User: A phenylalanine lies amid the site I want to bind on a Crp-like helix-turn-helix domain protein from Hyphomicrobiales. How does my 84-residue minibinder meet it?

Target: MHIHERLARWLLMSHDRVDGDEIILTHDFIALMLGVRRPSITTGLHLLEGKKLVRSERGRITIRDRRGLEDFAGEAYGKPEEEYSQLFGPQN

Starting binder: NEEGAKDLVKRLKKLEKEKGPKVSKKDVKEALDKVGKKYPKAMKRFIRVSKKELKRMPAKQLVALLLMQLEYNLKYGEFPDWSQ

Predicted complex (target, then binder):
Amino acid sequence: MHIHERLARWLLMSHDRVDGDEIILTHDFIALMLGVRRPSITTGLHLLEGKKLVRSERGRITIRDRRGLEDFAGEAYGKPEEEYSQLFGPQN
Amino acid sequence: NEEGAKDLVKRLKKLEKEKGPKVSKKDVKEALDKVGKKYPKAMKRFIRVSKKELKRMPAKQLVALLLMQLEYNLKYGEFPDWSQ
């Protein structure tokens, strides 16, 4: 799973848990959560911003196109839970 | 580290249950400090960065995001290196 899809998934999960479309976050915090270096997050946010999916400002990320962000995340959003259930389905 | 993540989840869920929207930055800082003291190597960076972020956002929001991430880590057994 590529870092940019993981970033998109993280943003979607965060969006699910805050009010509105603004998420108050630093790039350093996201990098910590995803286990990557800060420049990777900065590059990923620029990519998503170039696709008009988010708006990234200092300490603030706004979700602009939720559906588009879901499409970009693809398998990273929702698929892991489905795969987990299939692998570990009914015990015995 | 899994033990540190479980400990912090337990503490944060207790805060949500007891204080809900009234959880304060002091409450969250105390929980972070206790986990940091108990796991001074394994959780070092996680606690340090989380305390810095607490200064920038409402306590309620940080609790929600930390629980989201930690519960994901525990569910899938994925733990970034938070020691440095």
């Amino acid at each position: 799973m590529h870092i940019h899809e993981r970033l998109a998934r993280w943003l979607l999960m965060s969006h699910d848990r805050v009010d509105g479309d603004e998420i108050i976050l630093t790039h350093d915090f996201i990098a910590l959560m995803l286990g990557v270096r800060r420049p990777s997050i900065t590059t990923g946010l620029h990519l998503l911003e170039g696709k008009k999916l988010v708006r990234s400002e200092r300490g603030r990320i706004t979700i602009r196109d939720r559906r588009g962000l879901e499409d970009f995340a693809g398998e990273a959003y929702g698929k892991p839970e489905e795969e987990y259930s299939q692998l570990f389905g009914p015990q015995n | 580290n899994e033990e540190g993540a479980k400990d912090l989840v337990k503490r944060l869920k207790k805060l949500e249950k007891e204080k809900g929207p009234k959880v304060s930055k002091k409450d969250v800082k105390e929980a972070l400090d206790k986990v940091g003291k108990k796991y001074p190597k394994a959780m070092k960076r996680f606690i340090r960065v989380s305390k810095k972020e607490l200064k920038r956002m409402p306590a309620k929001q940080l609790v929600a995001l930390l629980l989201m991430q930690l519960e994901y880590n525990l569910k899938y057994g994925e733990f970034p290196d938070w020691s440095q």

Model: The binder's third and fourth helices cover that residue, the target's Phe29, and its neighbors Leu32 and Met33. They also reach the target's Ile24 to Thr26 and a helix bearing Trp10, Met13 and Arg17. All structures and outcomes here are computed, not measured. Each step is compared with the template, the best design so far.

User: What do the binder substitutions R45L and M68L do?

Model: The pair ranks lower. Leu45 still touches the target's Leu32 but cannot form arginine's salt bridge to Asp28. Leu68 keeps the target's Met13 and Arg17 while losing Trp10 and Ser14. Either loss could matter, and the template stays.

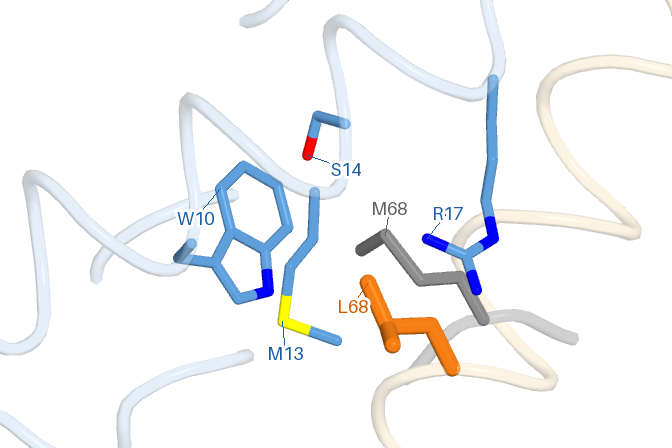
M68L beside the target's Trp10, Met13, Ser14 and Arg17, with the old side chain gray, the new one orange and target residues blue. Dashes in these pictures mark polar contacts in a single prediction; only those that persist from model to model count as bonds in the text.

User: And L62M, in the fourth helix?

Model: It ranks higher and becomes the template. Both leucine and methionine touch the target's Phe29, and the binder's Met57 now joins in, though a few contacts elsewhere lapse. The longer, flexible side chain probably fits the ring better.

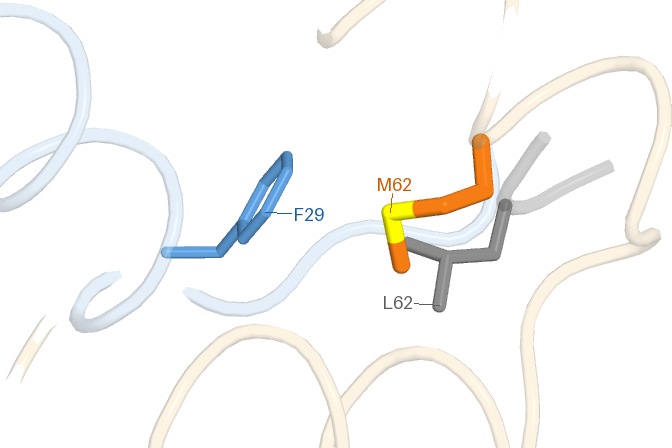
L62M with the target's Phe29.

User: What about E53R, A64L and E71M?

Model: Together they are predicted to destabilize the complex greatly. The binder's Glu53 hydrogen-bonds to the side chain and backbone of the target's Thr26. Arginine stays nearby but makes neither bond, plausibly because this spot needs an acceptor. Leu64 only grazes the target's Arg17, and Met71 has no lasting contact.

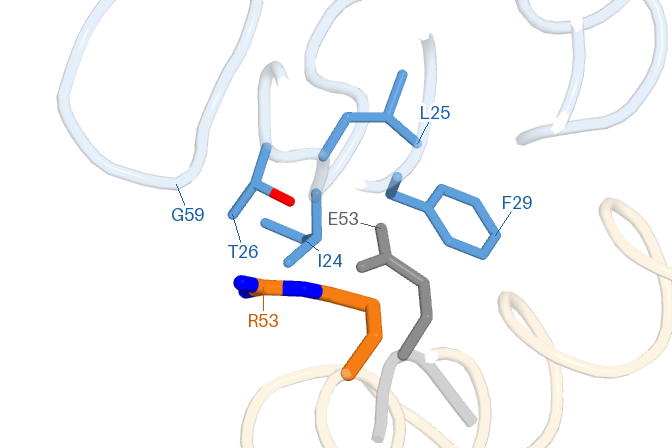
E53R among the target's Ile24, Leu25, Thr26, Phe29 and Gly59.

User: How do A64W, Y72W and Y76E fare?

Model: They rank far lower. The tryptophans lean on the target's Arg17 and Arg9, respectively, while Glu76 gives up tyrosine's faint touch on Leu87 and Phe88. The binder's Gln61 loses its hydrogen bond to the target's Ile24 backbone, and Met57 leaves Phe29. Added bulk at the edge may disturb the center.

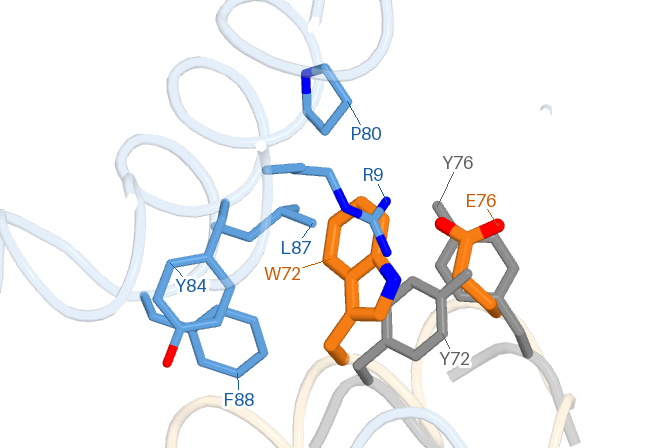
Y72W and Y76E with the target's Arg9, Pro80, Tyr84, Leu87 and Phe88.

User: Suppose I make E53H, M57Q and M68V.

Model: Expect a large destabilization, with the binder shifting position. His53 and Gln57 both hydrogen-bond to the target's Ile24 backbone, but the binder's Gln61 no longer does. Position 53 also loses its bonds to the target's Thr26, position 57 loses Phe29, and the short Val68 misses Trp10. The new bonds apparently fail to compensate.

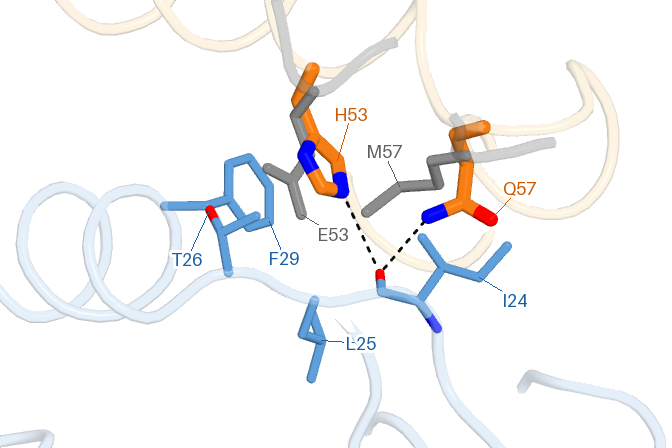
E53H and M57Q near the target's Ile24, Leu25, Thr26 and Phe29.

User: Q69M with Y72L?

Model: This step ranks much lower. The amide of the binder's Gln69 hydrogen-bonds to the target's Trp10 and the Met33 backbone, whereas methionine keeps only nonpolar contact with Met33. Leu72 trades a light touch on the target's Arg9 for Met13. The missing bonds are the likelier cause, though neither substitution is isolated.

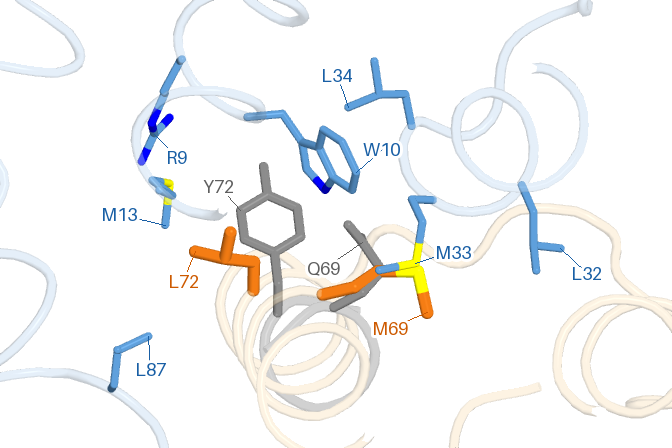
Q69M and Y72L with the target's Arg9, Trp10, Met13, Leu32, Met33, Leu34 and Leu87.

User: What happens with A5L, F46L and R56I?

Model: These are predicted to stabilize the complex, and all three enter the template. At the end of the third helix, Arg56 hardly reaches the target, while Ile56 rests against its Ile24 and Leu25, a sensible hydrophobic match. Leu46 keeps the target's Leu32 but drops Met33, and Leu5 lies away from the interface. Ile56 is a plausible contributor, but the credit cannot be divided.

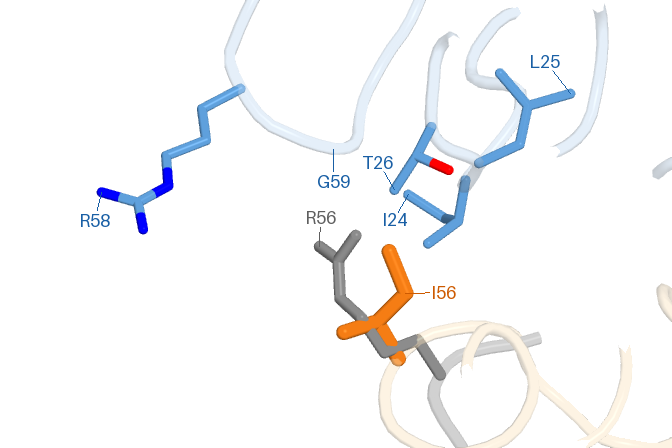
R56I beside the target's Ile24, Leu25, Thr26, Arg58 and Gly59.

User: And K44S, Q61N and Q69A?

Model: The design ranks far lower, and the binder sits differently. Asn61 keeps the target's Val18 but seems too short to bond to the Ile24 backbone. Ala69 cannot bond to the target's Trp10 or Met33 as glutamine does. Position 44 makes no stable contact either way, so the lost polar anchors probably explain the drop.

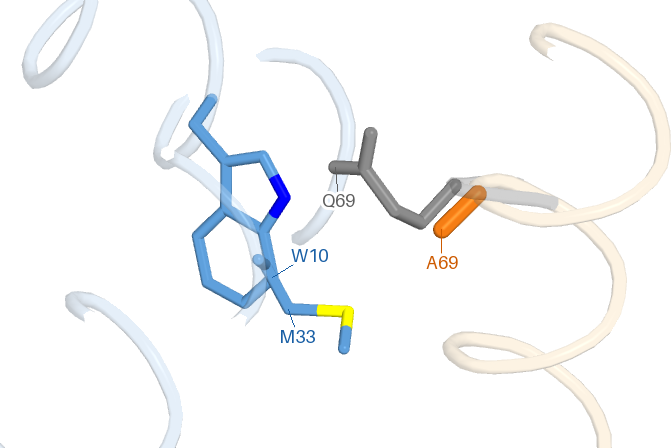
Q69A with the target's Trp10 and Met33.

User: What does L65W do?

Model: It is predicted to destabilize the complex markedly. Leu65 sits against the target's Ser14 and Phe29, and tryptophan adds Arg17, Val18 and Leu25. However, the binder's Glu53 and Ile56 lose the target's Leu25, and Ile56 also loses Ile24. The big ring may crowd out its neighbors.

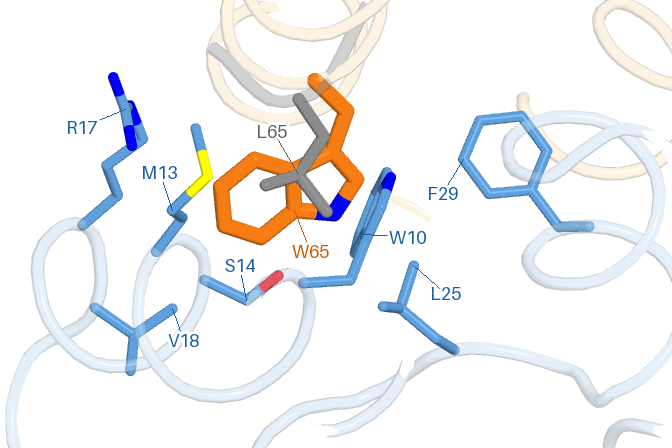
L65W among the target's Trp10, Met13, Ser14, Arg17, Val18, Leu25 and Phe29.

User: How about M62V?

Model: Valine ranks far below methionine. It loses the target's Phe29 and finds no other partner. With methionine above leucine and valine out of range, reach appears to matter here.

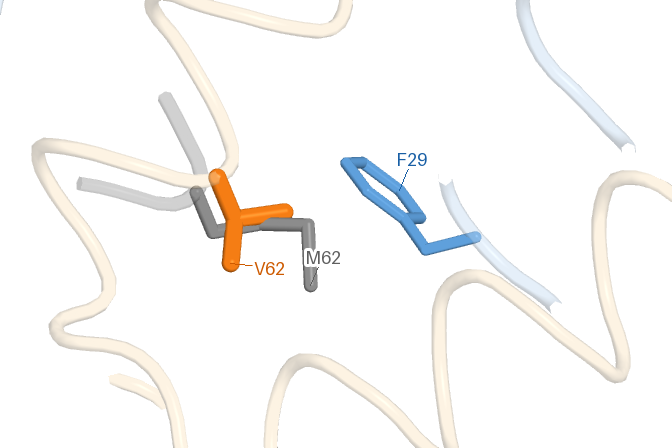
M62V with the target's Phe29.

User: P58V and Q69K?

Model: They rank much lower, and no reliable binding arrangement emerges, so new contacts cannot be described. In the template, the binder's loop residue Pro58 touches the target's Ile24, and Gln69 bonds to Trp10 and Met33. Lysine cannot accept a hydrogen bond as glutamine can, but either substitution could be responsible.

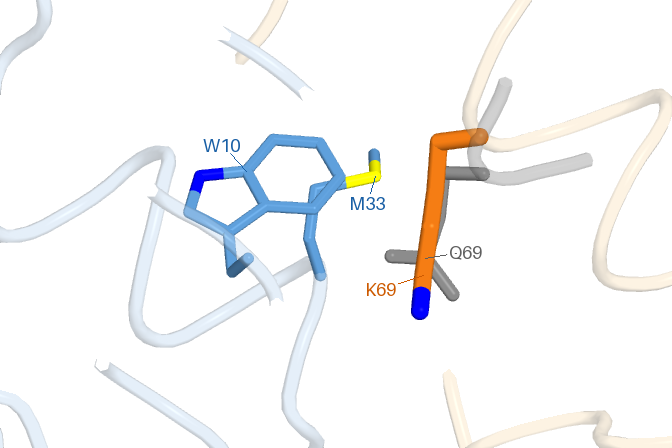
Q69K with the target's Trp10 and Met33.

User: What of R45E, P58K and L66I?

Model: This combination ranks lower. Glu45 only brushes the target's Leu32, and Lys58 leaves Ile24. Where Leu66 meets the target's Phe29 and Met33, isoleucine scarcely reaches Phe29. Nonpolar contact thins at all three positions, which may add up to the decline.

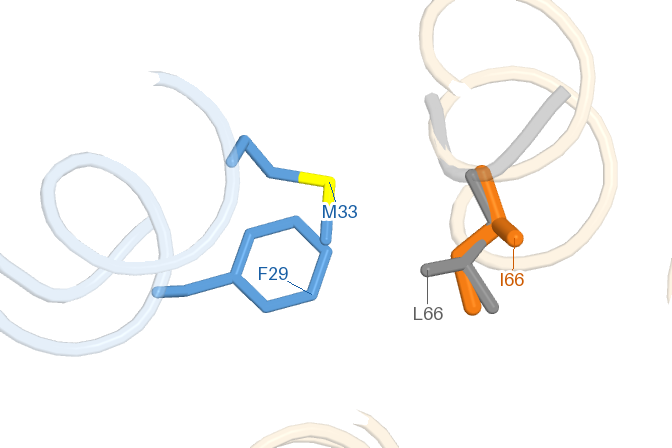
L66I with the target's Phe29 and Met33.

User: And M68K by itself?

Model: A large destabilization is predicted. Lysine keeps the target's Met13 and Arg17 and gains Ser14, but loses Trp10, as leucine and valine do here. It also brings a positive charge near the target's Arg17. Methionine's uncharged reach to the tryptophan seems valuable.

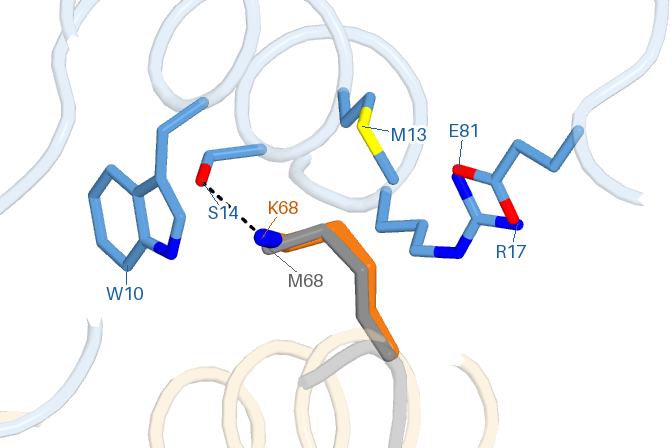
M68K among the target's Trp10, Met13, Ser14, Arg17 and Glu81.

User: What about P58I?

Model: It ranks far lower. Isoleucine loses proline's contact with the target's Ile24, and the binder's Ile56 and Met57 come away from Leu25. Proline's rigid ring may shape the loop so that these residues face the target.

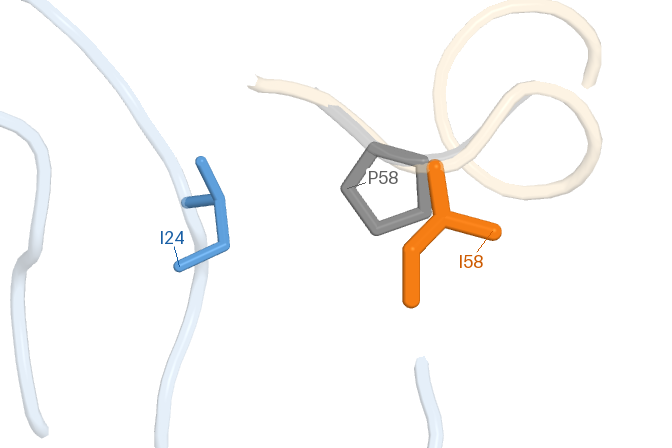
P58I with the target's Ile24.

User: How do L46P, S50N and L66I turn out?

Model: The design falls much lower in rank, with no trustworthy placement on the target. In the template, Leu46 touches the target's Leu32, Ser50 skims Phe29 and Leu32, and Leu66 meets Phe29 and Met33. Proline could disrupt the third helix, though its effect is not isolated.

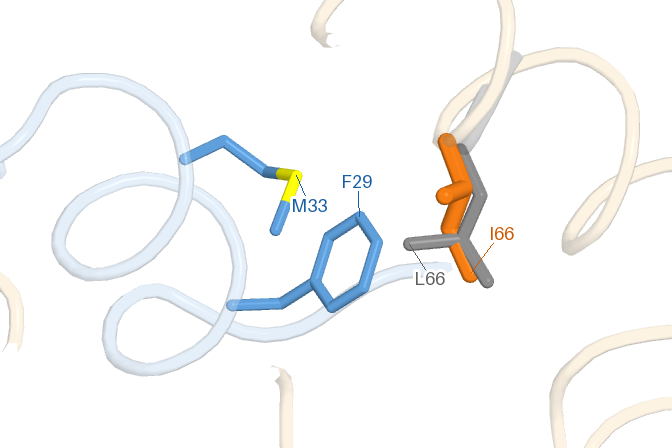
L66I beside the target's Phe29 and Met33.

User: And G4A with K14E?

Model: The pair ranks higher and joins the template. Both positions lie in the binder's first helix, without persistent target contact before or after, so contacts do not explain the gain. Alanine generally favors a helix more than glycine does, which might help.

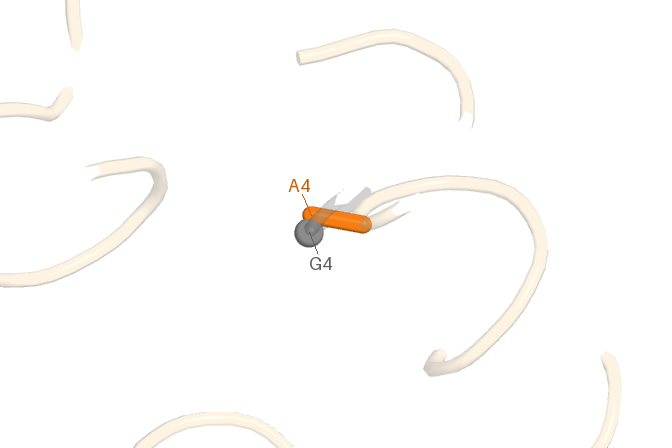
G4A, with no target residue close enough to draw.

User: Which design is best overall?

Model: The one carrying G4A, A5L, K14E, F46L, R56I and L62M. It ranks far higher than the start, and its interface is confidently predicted.

Final binder: NEEALKDLVKRLKELEKEKGPKVSKKDVKEALDKVGKKYPKAMKRLIRVSKKELKIMPAKQMVALLLMQLEYNLKYGEFPDWSQ

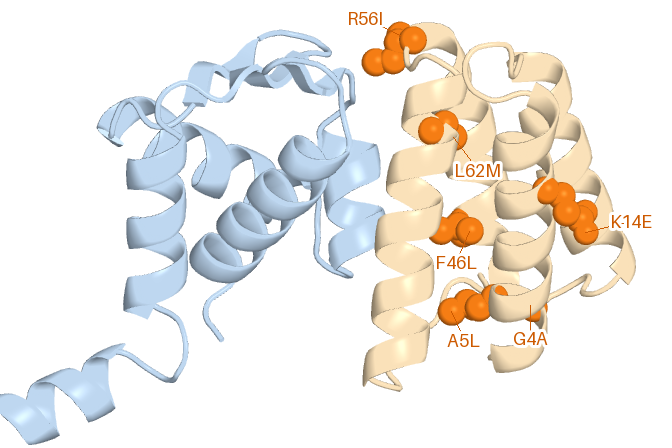
The final complex, with the target pale blue, the binder pale orange and side chains that differ from the start as orange spheres.

User: So what does this target want from a binder?

Model: The predictions favor a close hydrophobic fit over the target's Phe29, Leu32 and Met33, supplied by the binder's Leu46, Val49, Met57, Met62, Leu65 and Leu66. Position 62 needs reach, while 65 does better with leucine than with a large ring. The binder's Met68 extends to the target's Trp10, and Ile56 and Pro58 cover the strand at Ile24.

Around that core, the predictions favor hydrogen bonds from the binder's Glu53 to the target's Thr26, Gln61 to the Ile24 backbone, and Gln69 to Trp10, although these positions change only in combined steps. The clearest things to avoid, each tested alone, are valine at 62, tryptophan at 65, lysine at 68 and isoleucine in place of the binder's Pro58.